The target is an HTH MarR-type domain-containing protein from Bacillota. The site is a mostly helical surface, where lysines and glutamates surround a small nonpolar patch next to a glycine-containing loop.

Target sequence: MHYLETGQYTYLAGEINALYHEVAVKMGISDSVQNILYVLCEKGGQCLQSEISKLTGISRQTINSAIRKLEKEEIVYLEQGKGRNTILCLTEKGKKFSAEKIMPLHEIENKIWNEWTAEEQQQYLTLTKKYRDGLKKYLEAML

Starting minibinder: SVEEIEELIDELVEKGIIDPNDGPGGLYSFFIDIYDALASSDDDDDADAAAYYFSRYLKNLLAQ

Predicted starting complex, target first:
Amino acid sequence: MHYLETGQYTYLAGEINALYHEVAVKMGISDSVQNILYVLCEKGGQCLQSEISKLTGISRQTINSAIRKLEKEEIVYLEQGKGRNTILCLTEKGKKFSAEKIMPLHEIENKIWNEWTAEEQQQYLTLTKKYRDGLKKYLEAML
Amino acid sequence: SVEEIEELIDELVEKGIIDPNDGPGGLYSFFIDIYDALASSDDDDDADAAAYYFSRYLKNLLAQ
């Protein structure tokens, strides 16, 4: 069934995004806050601000707005990195907040991942990277 | 509990799941930072919830 195969992927991707949103709602945080804190936890509590926009796919304006809110709530602070780079860092309050709000999401993801075989895990990563690279290639070649 | 968290981090190290020599920005350092933040918290309802969820997450990592 070649004529609907990419549509099935798109529909599944939308359902996955809706489930991540449901987690954010249950935790009482916005999608942007969830994504920012997820990246900070993955990076051990700090990350270049420019890299957060890149890794999350969220617009710089939306990221900046969410960061200002988190800064006001004393969940994060900013440090001057090398050159014009700004480093976003978790405060002590932010570390506790992330343990409460983000670790349940990591736990869910780990449970899903650990139900797969090593071959399935590797194939999923390989095919996902291949699709990303294909999108980049044909976007650049055709648009 | 906070005491449980320290034991869980030690167990993760013992099993080779996290590396205590991973340096700044590594998982061990981050988990220790969270532990220290929780251990220094007094009667704080937010700290209790964080300790519960963090300990549950660490148990999940151990169960791999």
């Amino acid at each position: 069934m070649h004529y609907l195969e990419t549509g099935q992927y798109t529909y599944l991707a939308g359902e996955i995004n809706a489930l991540y949103h449901e987690v954010a709602v249950k935790m009482g945080i916005s999608d942007s806050v969830q994504n920012i804190l997820y990246v900070l936890c993955e990076k051990g509590g700090q990350c270049l601000q420019s890299e957060i926009s890149k890794l999350t796919g969220i617009s710089r304006q939306t990221i900046n707005s969410a960061i200002r809110k988190l800064e006001k709530e004393e969940i994060v602070y900013l440090e001057q990195g090398k050159g014009r780079n700004t480093i976003l860092c978790l405060t002590e309050k932010g570390k506790k907040f992330s343990a409460e709000k983000i670790m349940p999401l990591h736990e869910i993801e780990n449970k899903i991942w650990n139900e797969w075989t090593a071959e399935e895990q590797q194939q999923y990563l390989t095919l996902t990277k291949k699709y990303r690279d294909g999108l980049k290639k044909y976007l650049e070649a055709m648009l | 509990s906070v005491e449980e968290i320290e034991e869980l981090i030690d167990e993760l190290v013992e099993k080779g799941i996290i590396d205590p020599n991973d340096g700044p920005g590594g998982l061990y350092s981050f988990f220790i930072d969270i532990y220290d933040a929780l251990a220094s918290s007094d009667d704080d309802d937010d700290a209790d919830a964080a300790a519960y969820y963090f300990s549950r997450y660490l148990k999940n990592l151990l169960a791999q």

All structures and effects on binding described here are computed, not measured. Each mutant is built on the incumbent, the best design so far. Mutations are always in the 64-residue binder, so higher residue numbers belong to the target.

At the start, the binder's helix 2 sets F30 against the target's C41, G44, G45 and L90, and pairs D33 with K95. Its helix 3 runs along the target from K96 to E107.

D44Q/Y53D/Y57K is predicted to diminish affinity sharply, and the model cannot place this mutant reliably. In helix 3, D44 only grazed K96, but Y53 rested on E100 and P104, and Y57 on M103, H106 and E107. Replacing both rings with charges probably sacrifices useful packing.

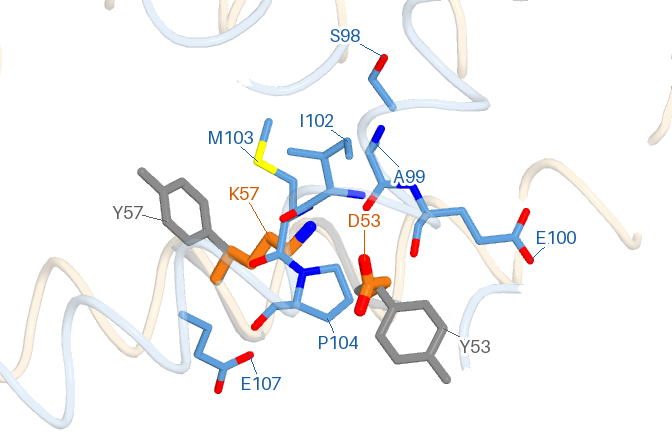
Y57K and Y53D, laid onto the earlier pose near the target's E100, M103, P104 and E107, with old side chains gray, new ones orange and target residues blue. Only one of the repeated predictions is pictured each time, with dashes for its possible hydrogen bonds; the discussion ignores those that don't recur across predictions.

A37L/D46H/L61F leaves the binder's predicted hold looser, again without a dependable pose. A37 lay against K96, L61 brushed N110, and D46 sat near the like-charged E100. Removing that acid sounds helpful, but any benefit cannot be separated from the effects of the other mutations.

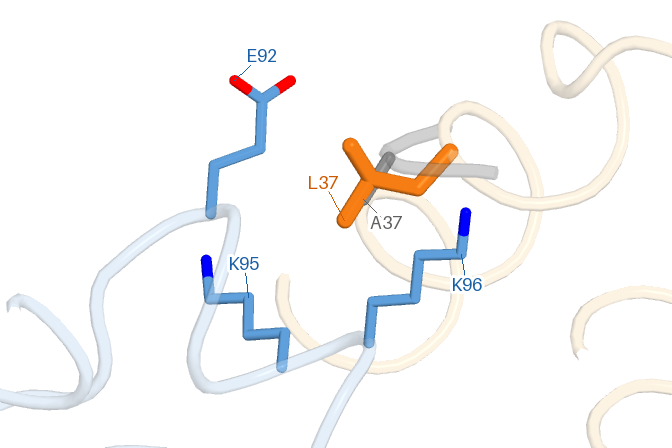
A37L near the target's E92, K95 and K96.

Engineered into the incumbent, A50I/Y53P greatly loosens modelled binding and leaves the docking uncertain. A50 packed against K96. Proline at 53 removes a ring from E100 and P104 and can distort a helix, though this pair cannot tell us which mutation is responsible.

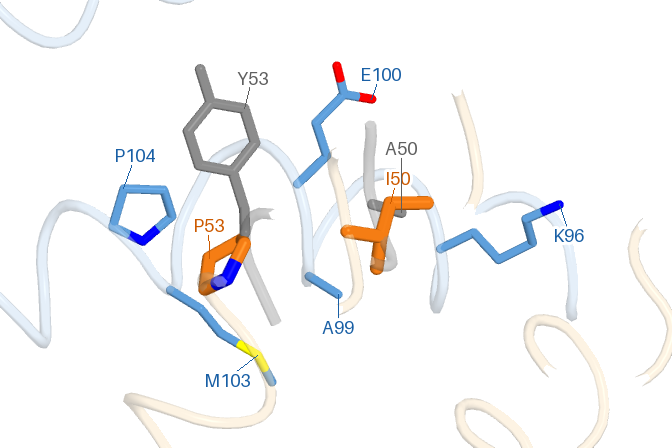
Y53P and A50I near the target's K96, E100 and P104.

Predicted affinity falls steeply with Y53F/R56I, and no trustworthy complex emerges. Phenylalanine keeps the ring at 53, whereas isoleucine cannot reproduce R56's salt bridge to E107. That makes the lost charge a plausible, unproven cause.

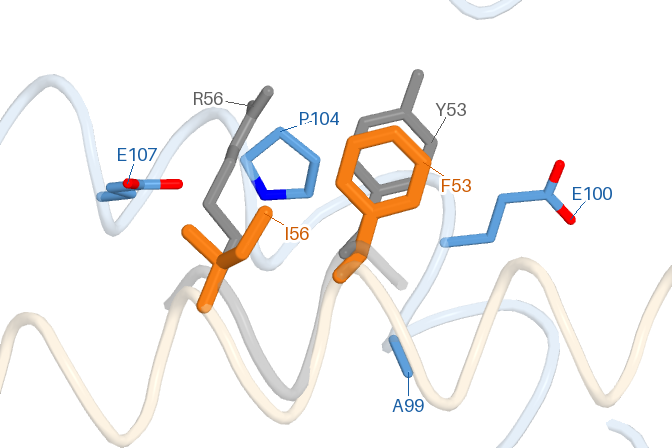
Y53F and R56I near the target's E100, P104 and E107.

Y53P alone leaves the computed hold looser, with the binder's placement unresolved. The starting design seems to rely on the tyrosine, either for its packing on E100 and P104 or for a regular helix.

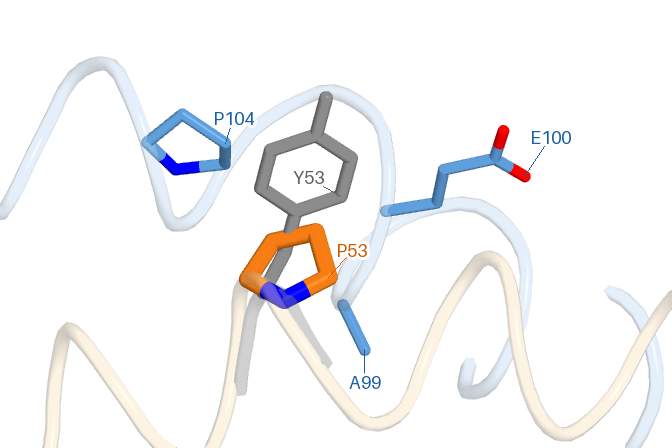
Y53P near the target's A99, E100 and P104.

Introducing D33W/Y53V/F54I is expected to loosen binding substantially, and yields no credible pose. It removes D33's partner charge for K95, Y53's ring on P104 and F54's ring on M103. Any of these could matter.

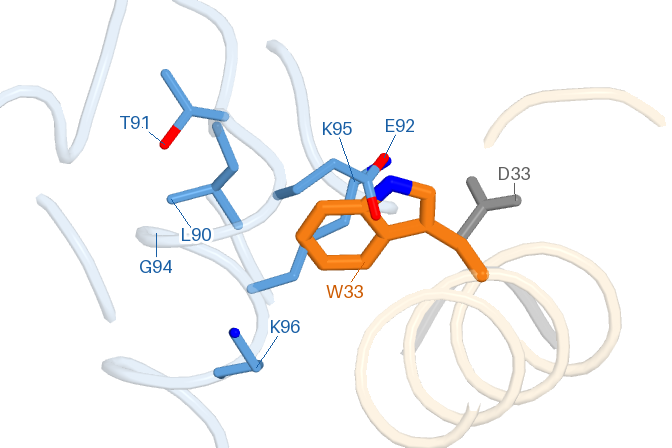
D33W, laid onto the earlier pose near the target's E92, K95 and K96.

With E6K/D46E/A49R, predicted affinity improves. A49 merely packed on E100, while R49 adds a salt bridge. The acid at 46, previously close to E100, now only skims K93, F97 and E100. Position 6, in helix 1, has no lasting target contact either way. Better charge matching around E100 is the likeliest explanation, though no mutation is isolated. All three enter the incumbent.

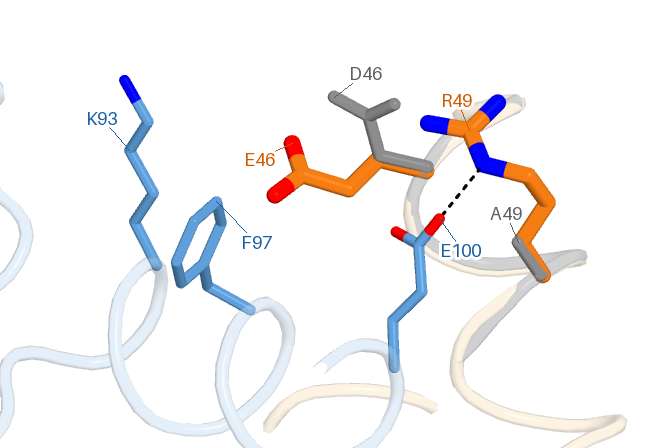
D46E and A49R near the target's K93, F97 and E100.

A50I/N60S makes the predicted hold tighter. Isoleucine extends the packing at 50 from K96 to E100, plausibly against the hydrocarbon stems of these charged residues. Serine keeps the contact N60 had with E107, and also packs on and hydrogen-bonds to N110. Elsewhere, F30 gains K95 and M103, while the binder's S41 loses its hydrogen bond to K96 and Y57 leaves E107. Both mutations are carried forward.

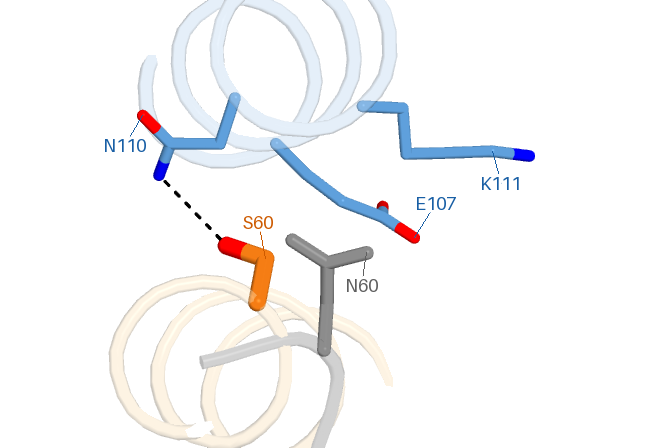
N60S near the target's E107, N110 and K111.

In this new incumbent, G26S/I50A loosens modelled binding. Loop position 26 just grazes the target's G44 with either residue. Alanine at 50, however, scarcely reaches K96 and E100. The binder's S41 recovers its hydrogen bond, but F30 loses its packing on K95 and S60 its packing on N110. The smaller side chain at 50 is the natural suspect.

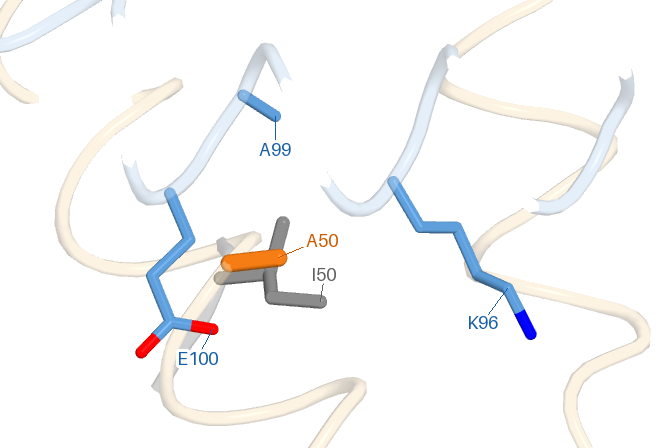
I50A near the target's K96, A99 and E100.

Expected affinity drops heavily with F30Y/R56L. Tyrosine keeps most of F30's contacts but loses M103, perhaps because a hydroxyl suits this nonpolar patch poorly. Leucine still touches E107 and removes a positive charge near K111, but gives up the salt bridge. Either loss could be responsible.

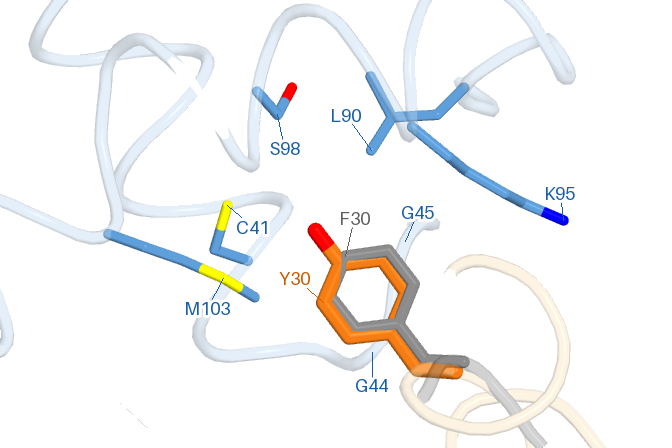
F30Y near the target's C41, G44, G45, L90, K95 and M103.

I34E leaves the predicted hold far looser, and the pose becomes unreliable. In helix 2, I34 made only light contact with K95, A99 and M103. Despite the nearby lysine, glutamate probably puts a charge in a sheltered, nonpolar spot, or disturbs the binder's own packing.

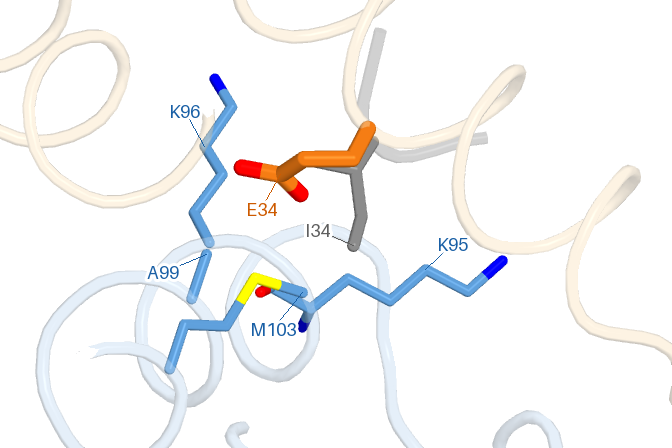
I34E near the target's K95, K96, A99 and M103.

Built into the incumbent, L27Y/A37I/F54W markedly loosens computed binding. Where L27 barely reached the target, Y27 packs on the target's E42 and G44 and hydrogen-bonds to that glutamate's backbone. W54 keeps M103, adds A99 and bonds to the K95 backbone. Yet position 37, which touched E92 and K96, keeps only E92. F30 loses M103 and the target's C41, and D33 loses its packing on K95. The added bulk may shift helix 2, so new contacts come at the expense of established ones.

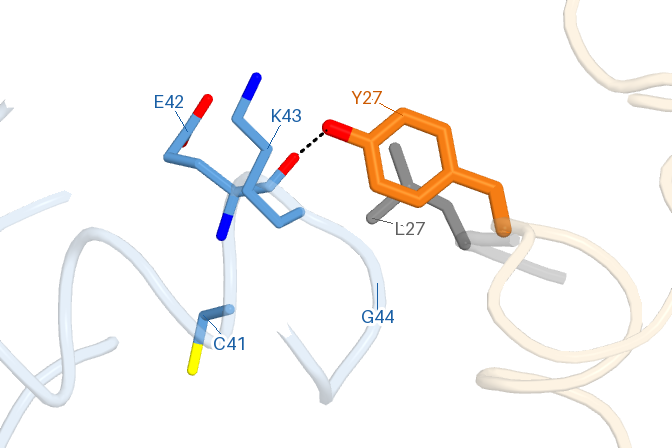
L27Y near the target's C41, E42, K43 and G44.

Predicted affinity is much diminished by F30L/R49N/S60E. Leucine lacks the ring's reach, losing the target's G45, L90 and M103. N49 offers E100 a hydrogen bond in place of a salt bridge. E60 reaches K111 and hydrogen-bonds to N114, but drops the bond to N110. These losses seem to outweigh the gains.

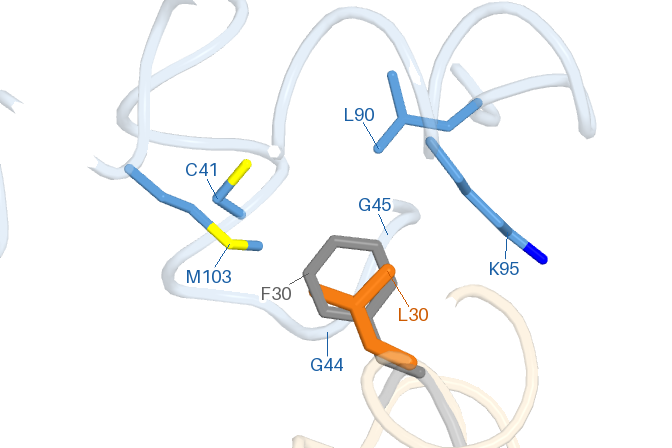
F30L near the target's C41, G44, G45, L90, K95 and M103.

G26S alone leaves the modelled hold about as it was, and is not adopted. Serine, like glycine, only brushes the target's G44. This points to I50A as the cause of the earlier G26S/I50A setback, supporting isoleucine at 50.

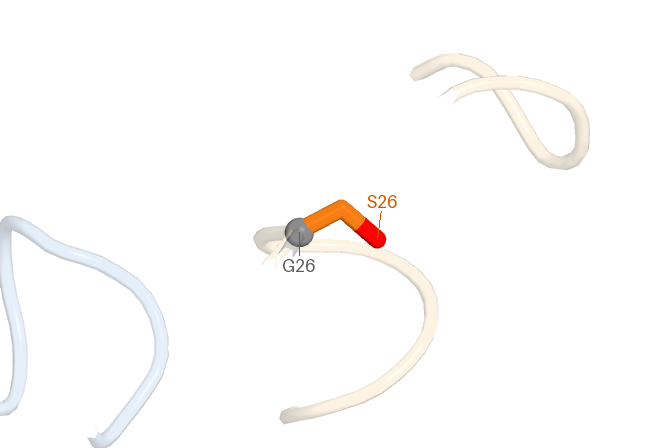
G26S, with no target residue close enough to be drawn.

Adding F54Y/S60K is predicted to loosen binding severely, and no convincing pose remains. Tyrosine brings a hydroxyl to the ring that packed on M103, while a long lysine replaces the serine bonded to N110. Their separate effects are unknown.

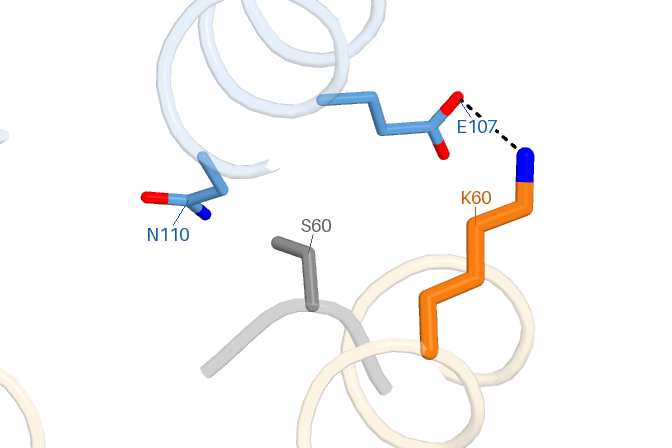
S60K near the target's E107 and N110.

Computed affinity declines sharply with D33Y/Y53H. Histidine retains the tyrosine's contacts with E100 and P104. Y33 still packs on K95 but cannot form a salt bridge, which is the most visible loss and a likely contributor.

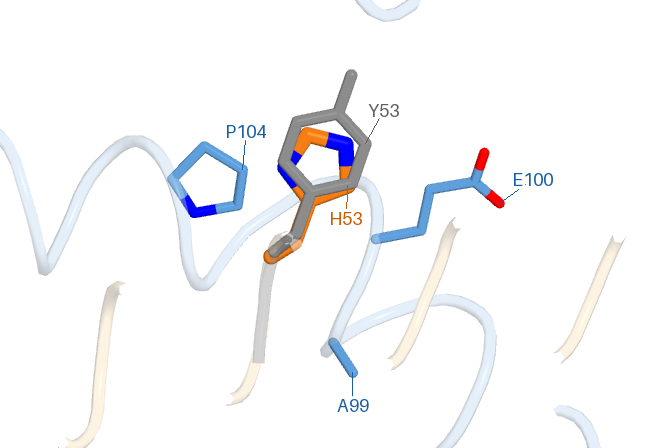
Y53H near the target's A99, E100 and P104.

Y53P, tested on the present incumbent, leaves the predicted hold essentially unchanged, and the tyrosine stays. Proline keeps P104, although both it and I50 lose their packing on E100. The same mutation hurt the starting design, so the contacts acquired since may make the ring dispensable. A mutation's effect depends on its background.

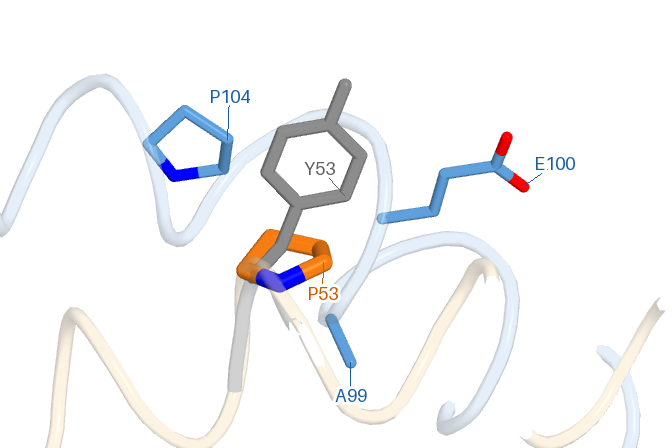
Y53P near the target's A99, E100 and P104.

Engineered into the incumbent by itself, A37I tightens predicted binding and is kept. Isoleucine retains alanine's contacts with E92 and K96 and adds K95, although I50 loses E100. Its branched side chain probably fills space against the lysine stems. The earlier decline with L27Y/A37I/F54W therefore seems to stem from the aromatic mutations or from the combination.

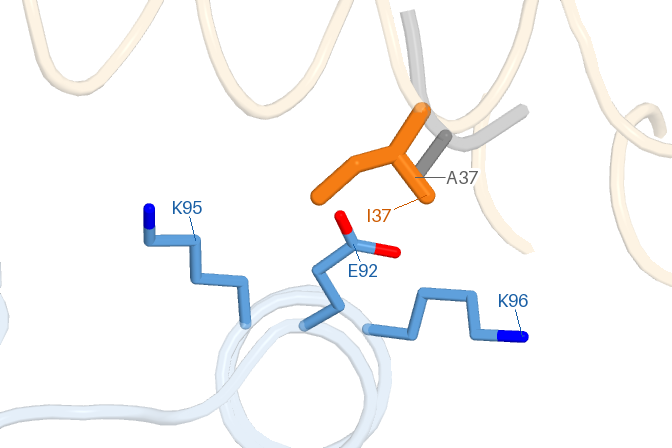
A37I near the target's E92, K95 and K96.

The best design overall carries E6K/A37I/D46E/A49R/A50I/N60S. It is predicted to bind far better than the start, with a confidently modelled interface. In this complex, the binder's E46 forms a salt bridge with K96, I34 packs on K95, and S60 also makes a backbone hydrogen bond with N114.

Final sequence: SVEEIKELIDELVEKGIIDPNDGPGGLYSFFIDIYDILASSDDDDEADRIAYYFSRYLKSLLAQ

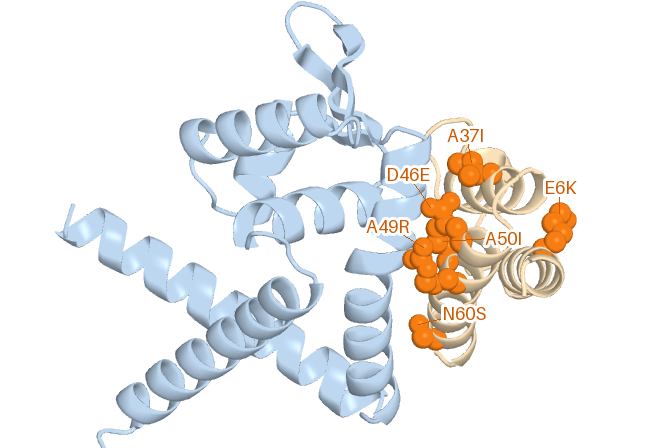
The whole final complex, with the target pale blue, the binder pale orange and side chains that differ from the start as orange spheres.

For this target, the predictions favor nonpolar packing bordered by matched charges. The binder's F30 spans the patch from the target's glycine loop to M103, which F54 and Y57 also cover. Isoleucines at 34, 37 and 50 lie against K95 and K96, and these positions have the clearest individual support. Around them, the favored design pairs D33 with K95, E46 with K96, R49 with E100 and R56 with E107, and places a small polar serine at 60 beside N110. Evidence for these pairings and for the aromatic anchors comes from combined mutants, so their individual worth is less certain.

The predictions argue against an acid at 34, shrinking 50, breaking the salt bridges, altering the phenylalanines at 30 and 54, or adding bulk that displaces existing contacts. Position 26 tolerates serine, while 53 tolerates proline only in the improved background.